# Mutations in a minibinder against a pyridoxamine 5'-phosphate oxidase N-terminal domain-containing protein

The target is a pyridoxamine 5'-phosphate oxidase N-terminal domain-containing protein from Lactobacillales.

Target sequence: MNYSEELEKTFFRISKKGIAVIATSYKDDISIRPVSVVLYDGKIAFQTSTKLLKYQQIKKNPHVALSVDNISIQCIATIKDHPLKEKIFIDLFKNKHKSSFDNYSHMKSNRVIELEPLKIQRWDYIDKEPYIVTLNLKEKTIQKERYQHDLED

Starting binder sequence: MSEKVREGLEEFFHIFDVDLGLDMQDPEVKELFAIMVQANGEAMEANKEAQKATKQAFSDFDDAISADSTVAERLEAVRKLAESLAEIARKANS

Backbone model:
């Protein structure tokens, strides 16, 4: 099982879906909602207003989690510039999320949030058997573990 | 319903519910959400003047709130946004 190939497959699935559920938090306050995403340079990115809860939580705590279908991703967030000043982001975002681009990208309070994935976990069926595949992006390692139920009974 | 329409509805719903902290069980909030989704869709499909006016309405909404806004102030800003979008859609279809 090749780390680079599985990472590319995972990124392609996230990019094709285009919507990720993001969990943000600060202290005991945890919140979750969908965001429209694009992928580039090994990063997952979306836009949001500085006036919204998710931005305020990310500003204070850049550790976030994403969920896309059967994929779980732990990330570190970096706040970037306005979407219209982030050329790579906005070119991809305009093509993938045209309605959101048309309605919201111009709002002065918008910022791009770039998410660097640290750990990706997938639940996969391979030949009708369940596996947990874990990608560690810092170590560039991949682990494939067959899921096992209790052997008692 | 198309995939893009479903995505827009879900994202708006959670912006109201989670990021703005509005009570989505409140009949007024439900009505404002429905107005915004319907009117924005109509305005964006109508013509370039309606599209431009819609962009301005969202800019005005952005200007009207802050990170420190109360729920009541956010609700009032949403009322004004919904009213603006409905008027834009009405003019575009007249």
């Amino acid at each position: 099982m090749n780390y680079s190939e599985e990472l590319e497959k995972t990124f392609f699935r996230i990019s094709k879906k285009g919507i990720a559920v993001i969990a943000t938090s600060y202290k005991d306050d945890i919140s979750i909602r969908p965001v429209s995403v694009v992928l580039y340079d090994g990063k997952i990115a979306f836009q949001t207003s500085t006036k919204l809860l998710k931005y305020q939580q990310i500003k204070k705590n850049p550790h976030v989690a994403l969920s896309v279908d059967n994929i779980s991703i732990q990330c570190i967030a970096t706040i970037k510039d306005h979407p219209l000043k982030e050329k790579i982001f906005i070119d991809l975002f305009k093509n993938k999320h045209k309605s959101s681009f048309d309605n919201y990208s111009h709002m002065k309070s918008n910022r791009v949030i770039e998410l660097e994935p640290l750990k990706i976990q997938r639940w996969d069926y391979i030949d009708k058997e369940p596996y947990i595949v874990t990608l560690n992006l810092k170590e560039k390692t991949i682990q494939k573990e067959r899921y096992q139920h209790d052997l008692e009974d | 319903m198309s995939e893009k329409v479903r995505e827009g509805l879900e994202e708006f719903f959670h912006i109201f519910d989670v990021d703005l902290g509005l009570d989505m069980q409140d009949p007024e909030v439900k009505e404002l959400f429905a107005i915004m989704v319907q009117a924005n869709g109509e305005a964006m499909e109508a013509n370039k003047e309606a599209q431009k006016a819609t962009k301005q309405a969202f800019s005005d909404f952005d200007d009207a709130i802050s990170a420190d806004s109360t729920v009541a102030e956010r609700l009032e800003a949403v009322r004004k946004l919904a009213e603006s979008l409905a008027e834009i859609a009405r003019k575009a279809n007249s």

All structures and outcomes here are computed predictions, and none has been confirmed by experiment.

## Helix 1 and the contacts of helix 3

Trial 1 makes E11D and S59D in the starting design, the current lead. Binder Glu11, in helix 1, hydrogen-bonds to target Ser36, and binder Ser59, in helix 3, to target His106. With both mutations in place, the binder is predicted to bind worse. Asp59 keeps its bond, but Asp11 rests against target Tyr104 instead, perhaps too short to reach the serine.

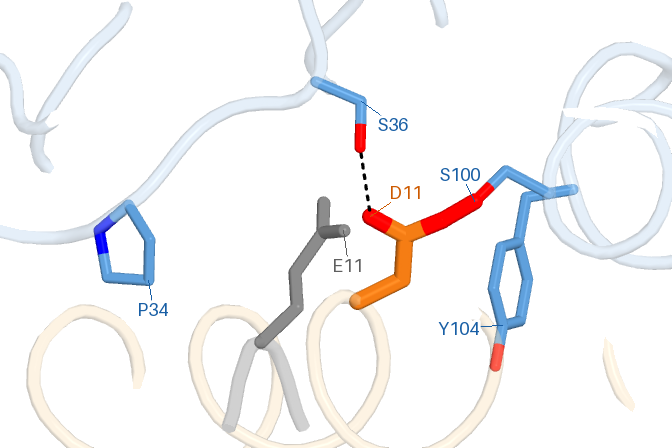
E11D near target Ser36 and Tyr104, with the old side chain gray, the new one orange and target residues blue. The close-ups each come from a single predicted structure, whose polar contacts are dashed; only those that persist from model to model count as bonds in the text.

Trial 2 makes E7F and V18W in helix 1. Binder Glu7 has no lasting contact, while Val18 lies against target Arg33. Predicted binding weakens. Phe7 meets target Ile19 and Trp18 meets target Ile32, but binder Asp19 loses its hydrogen bond to the backbone of target Leu53. The added bulk may disturb that neighboring polar contact.

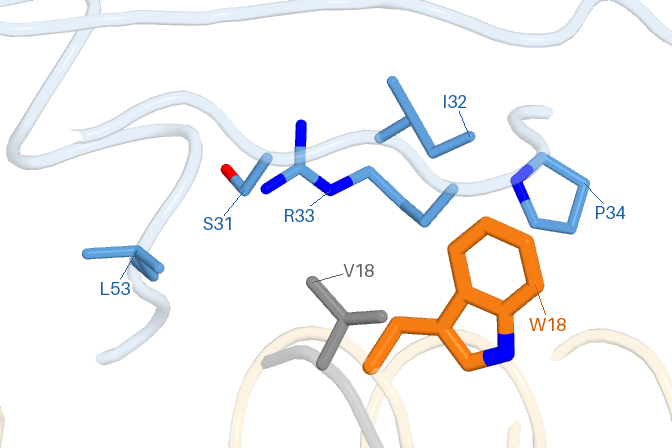
V18W near target Ile32, Arg33 and Leu53.

Trial 3 combines D19A, K55P and S59N. Binder Asp19 forms salt bridges with target Arg33 and Lys54 and accepts backbone hydrogen bonds from target Leu53 and Lys54. Binder Lys55 touches target Asp102 and His106, and Ser59 bonds to that histidine. Under these mutations, predicted binding is far worse. No reliable complex emerges. Alanine removes a well-paired charge and proline may distort helix 3, so either could be responsible.

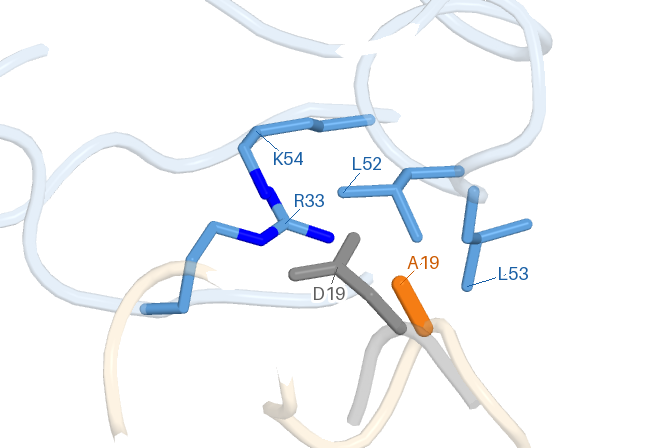
D19A near target Arg33, Leu53 and Lys54.

Trial 4 combines F12E, D19W and I65V. Binder Phe12 leans on target Tyr104, Asp19 holds its salt bridges, and loop residue Ile65 contacts target Lys51 through packing and a backbone hydrogen bond. The variant likely ranks far below the current lead. The binder shifts: Glu12 reaches target Ser36 and Ser100, Val65 keeps only the backbone bond, and Trp19 finds no stable partner. Losing both aromatic packing and charge pairing probably outweighs the new contacts.

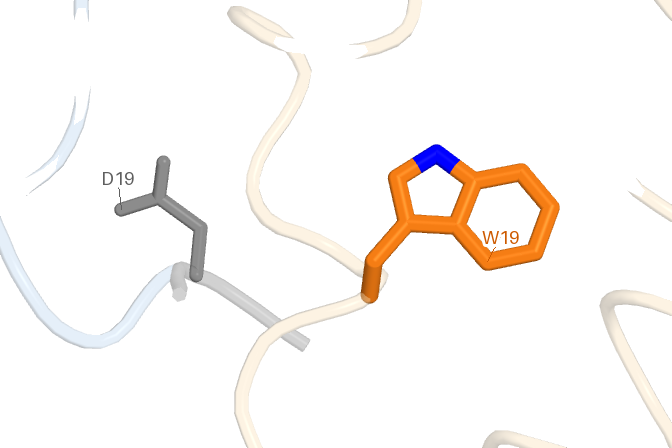
D19W, with the old binder laid onto the new pose and no target residue close enough to draw.

Trial 5 makes E11R, F12I and I65M, at the binder residues contacting target Ser36, Tyr104 and Lys51, respectively. The resulting binder is expected to bind far worse. Its placement is too uncertain to assign contacts, though the charge reversal and the missing aromatic ring are plausible causes.

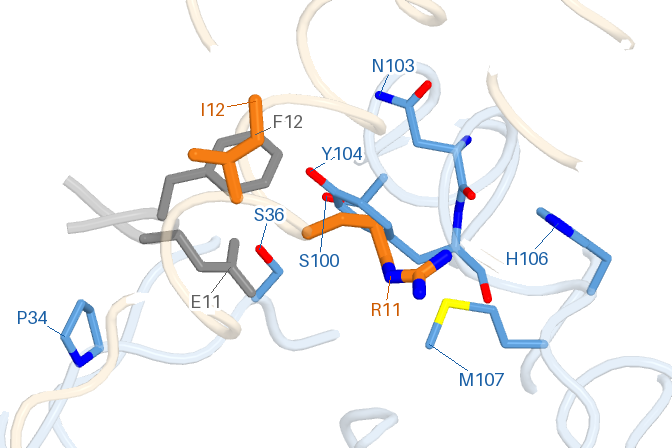
E11R and F12I laid onto the earlier pose, near target Ser36 and Tyr104.

Trial 6 makes F12W, D63Q and I65D. Binder Phe12 sits against target Tyr104, while Asp63 grazes target Lys51 and Ile65 lies along it. Modelled binding weakens sharply. The binder again has no dependable position. Tryptophan may be too large for its site, and aspartate lacks the nonpolar surface that isoleucine offers the lysine's carbon chain.

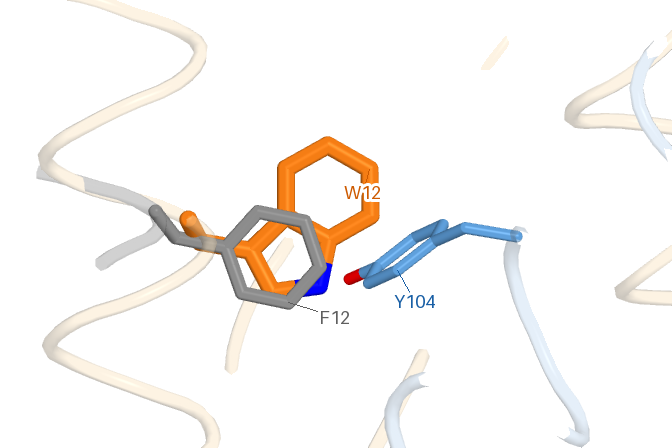
F12W laid onto the earlier pose, near target Tyr104.

Trial 7 makes E11A and L20V, shortening the binder residues that bond to target Ser36 and touch target Leu52. Under this pair, computed binding is far worse. Ala11 contacts target Tyr104, Val20 scarcely reaches target Leu52, and binder Asp19 loses its bond to the target Leu53 backbone. The smaller side chains may seat helix 1 less well.

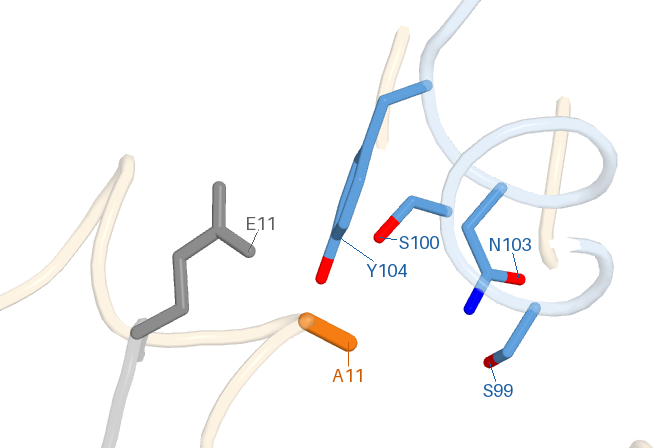
E11A near target Ser100 and Tyr104, with the old binder laid onto the new pose.

## The interface rim and helix 2

Trial 8 makes K4E and T54V. Binder Lys4, early in helix 1, hydrogen-bonds to the backbone of target Lys96, and Thr54, in helix 3, brushes target Asn103. The variant is predicted to rank above the current lead and replaces it, so both mutations carry forward. Glu4 lies against target Lys98 and Ser99, with a backbone hydrogen bond to the serine. Val54 remains marginal, while binder Asn40 gains a bond to target Asn103. An acid may suit this lysine-rich stretch, although no salt bridge appears and neither mutation is tested alone.

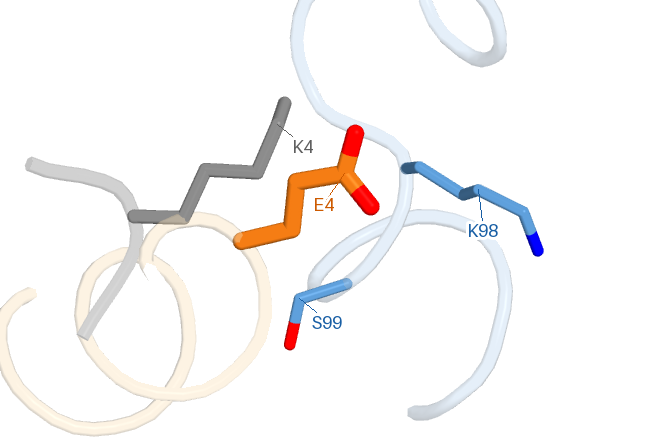
K4E near target Lys98 and Ser99, with the old binder laid onto the new pose.

Trial 9 makes Q38E in helix 2 and A50S in helix 3, where neither binder residue consistently touches the target. With these in place, predicted binding is about the same, and the current lead stays. The replacements make no lasting contacts either, which probably explains the tolerance.

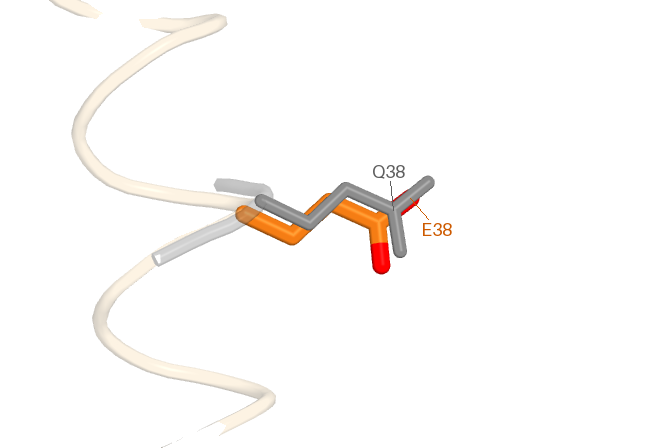
Q38E, with no target residue close enough to draw.

Trial 10 makes E11D and D23N. In the current lead, binder Glu11 touches target Val35 and bonds to target Ser36, while loop residue Asp23 has no regular partner. Binding is expected to weaken greatly. Asp11 only skims target Ser36 and Ser100, Asn23 remains unengaged, and binder Ile15 leaves target Leu52. In this pose, the extra length of glutamate seems useful.

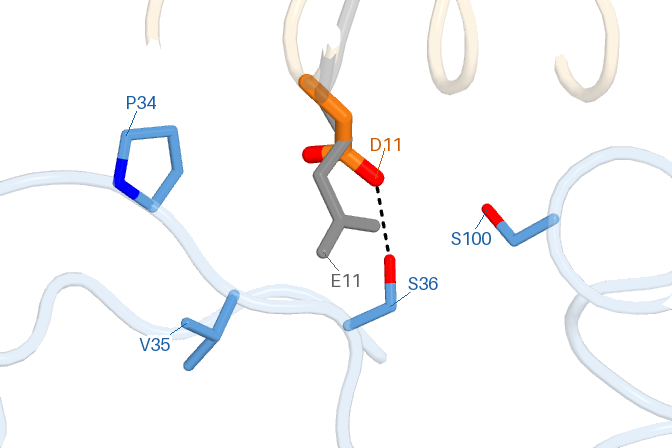
E11D near target Val35, Ser36 and Ser100.

Trial 11 makes V5D and L20Q at opposite ends of helix 1. Binder Val5 grazes target Ser99, and Leu20 rests on target Leu52. Under these mutations, predicted binding is worse. Asp5 has no stable contact, while Gln20 still meets the leucine. Binder Arg74 gains a bond to the target Lys51 backbone, but binder Ile15 and Val18 lose their packing, which may account for the decline.

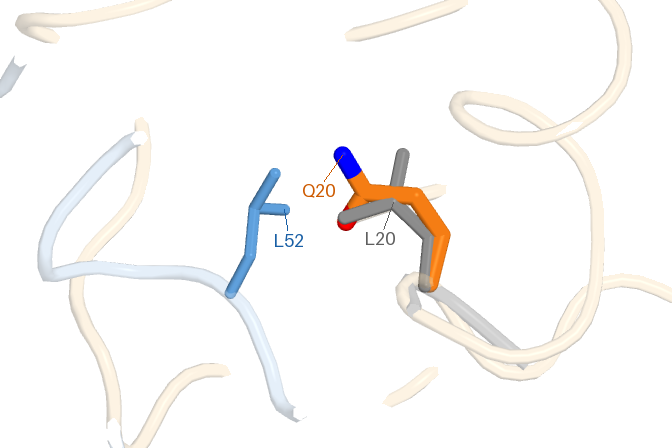
L20Q near target Leu52.

Trial 12 combines E11D, A34D and S59D. Binder Glu11 contacts target Val35 and Ser36, Ala34 in helix 2 has no partner, and Ser59 bonds to target His106. The variant likely ranks far below the current lead. Asp59 keeps its bond, Asp34 stays unengaged, and binder Asp62 gains a salt bridge to target Lys51. However, Asp11 hardly reaches target Ser36 and binder Val18 leaves target Arg33, again suggesting a loosened helix 1.

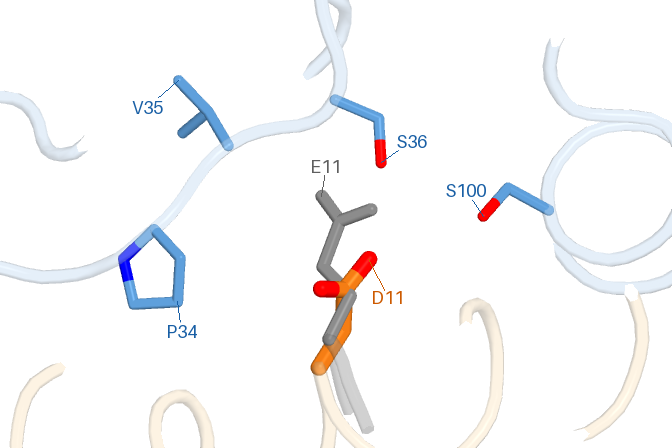
E11D near target Val35 and Ser36.

## Helix 3 and the target loops

Trial 13 makes Q51R, Q56K and S59D. Binder Gln51 and Gln56 have no persistent contacts, while Ser59 bonds to target His106. With all three in place, the binder is predicted to bind about as well, and the current lead stays. The new basic residues remain unengaged, and binder His14 takes over from Val18 against target Arg33. Asp59 preserves the histidine bond, suggesting that either small polar side chain can serve there.

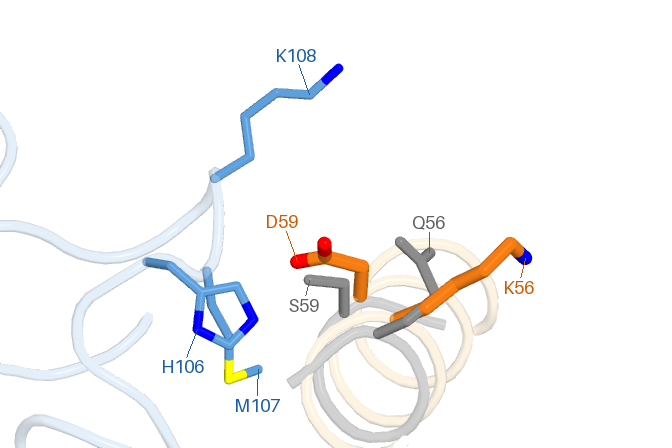
S59D and Q56K near target His106, Met107 and Lys108.

Trial 14 makes F58I and D62N. Binder Phe58 nestles against target Asn103, Tyr104 and Met107. Binder Asp62 hydrogen-bonds to target Ser49, Ser109 and, through its backbone, Lys51. Modelled binding weakens greatly. No trustworthy arrangement is found. Isoleucine lacks the broad ring, and asparagine swaps a charged hydrogen-bond acceptor for a neutral amide, so both may contribute.

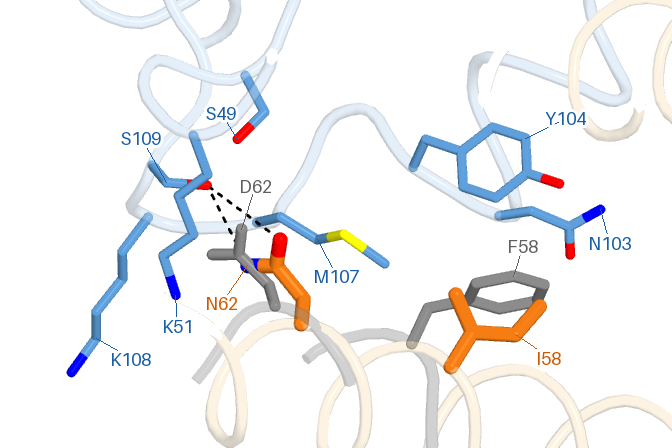
D62N and F58I near target Ser49, Lys51, Tyr104, Met107 and Ser109.

Trial 15 makes D19W and F58M. Binder Asp19 pairs with target Arg33 and Lys54, and Phe58 covers the patch around target Met107. Under this pair, computed binding is far worse. The complex cannot be placed reliably. Tryptophan cannot form salt bridges, and flexible methionine may be a poor substitute for a flat ring.

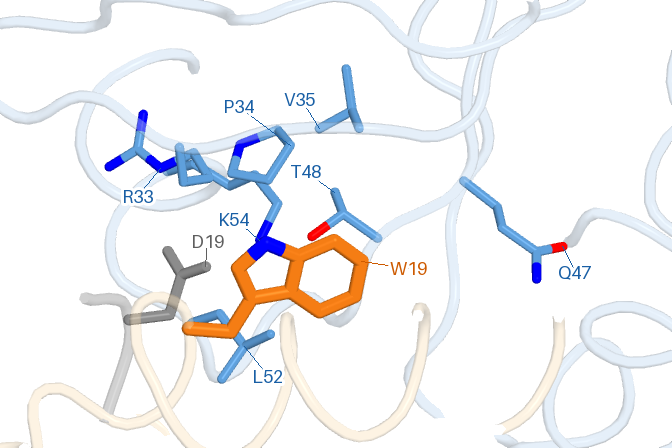
D19W near target Arg33, Leu52 and Lys54.

Trial 16 makes V5L and D62H. Binder Val5 lightly touches target Ser99, whereas Asp62 bonds to target Ser49 and Ser109. The variant is expected to rank far below the current lead. Its docking is uncertain. Histidine is the likelier cause, because it replaces a compact carboxylate in a close polar network.

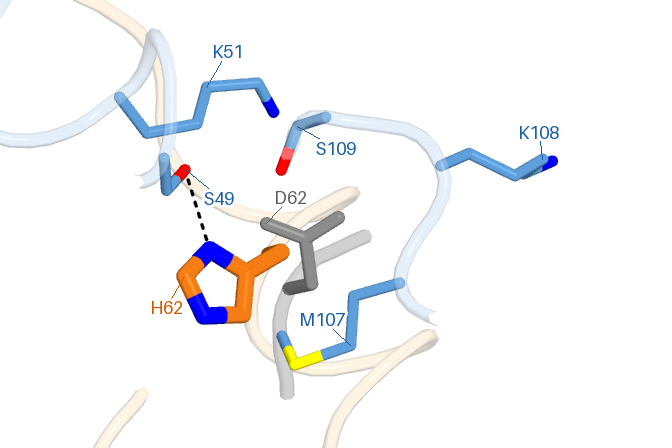
D62H near target Ser49, Lys51 and Ser109.

## Helix 1 between the target strands and helix

Trial 17 makes E11Y and N40H. Binder Glu11 contacts target Val35 and Ser36, and Asn40 in helix 2 bonds to target Asn103. With both in place, predicted binding is far worse. His40 retains its bond, but Tyr11 settles on target Tyr104 and binder Phe12 loses that contact. The new ring may displace the old one while giving up the serine bond.

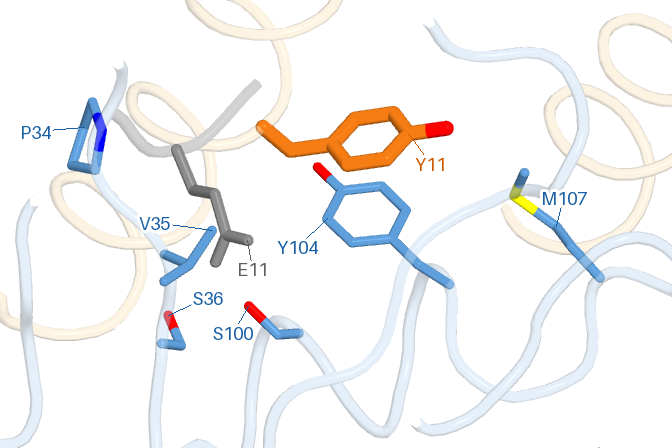
E11Y near target Ser36 and Tyr104.

Trial 18 combines E11D, D17L and L20Q. Binder Glu11 contacts target Val35 and Ser36, Asp17 has no regular partner, and Leu20 rests on target Leu52. Predicted binding strengthens, and the variant becomes the current lead with all three mutations. The pose shifts: Asp11 meets target Ile19, Gln20 only brushes target Leu52, and Leu17 makes no lasting contact. Binder Leu9 now reaches target Ser99, and Phe12 adds target Ser100 and Asn103, while binder Glu7, His14 and Ile15 lose earlier contacts.

E11D and L20Q both appear in poorer variants, so the gain seems to depend on this combination and its repositioned helix. Leu17 might stabilize that helix, but its contacts offer no explanation.

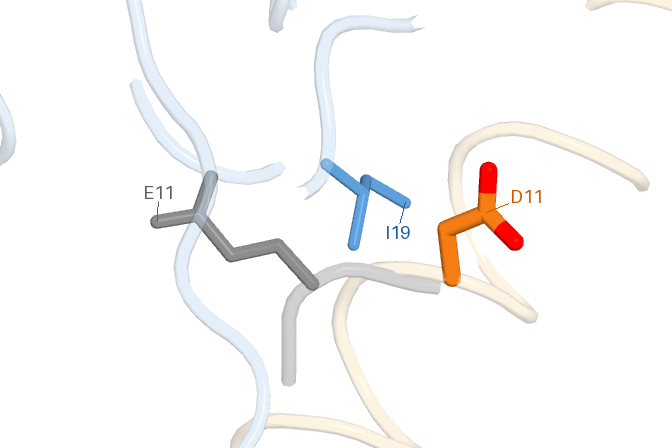
E11D near target Ile19, with the old binder laid onto the new pose.

## What the target favors

The best design comes from trial 18 and carries K4E, E11D, D17L, L20Q and T54V. It is predicted to bind far better than the starting design, with a confidently modelled interface.

Final binder sequence: MSEEVREGLEDFFHIFLVDQGLDMQDPEVKELFAIMVQANGEAMEANKEAQKAVKQAFSDFDDAISADSTVAERLEAVRKLAESLAEIARKANS

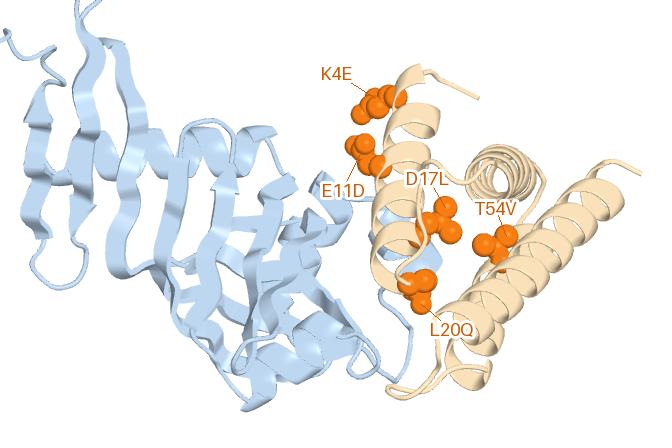
The final complex, with the target pale blue, the binder pale orange and side chains that differ from the start as orange spheres.

The predictions favor aromatic packing flanked by compact acids. Binder Phe12, Phe16 and Phe58 cover the target surface formed by Ser100, Asn103, Tyr104 and Met107. Binder Asp19 pairs with target Lys54, and binder Asp62 engages target Lys51 and Ser109. Nonpolar binder Ile65 lies along target Lys51, and a small hydrogen-bonding residue at binder position 59 suits target His106.

The predictions disfavor replacing binder Phe12, Asp19, Phe58, Asp62 or Ile65, or putting proline in helix 3, although each such change is tested only alongside others. Binder position 11 fares best with an acid: glutamate in the earlier pose and aspartate in the shifted one. Modest substitutions at binder positions 38, 50, 51 and 56 appear tolerated, whereas mutations along helix 1 are best judged together, because they can change how the whole helix meets the target.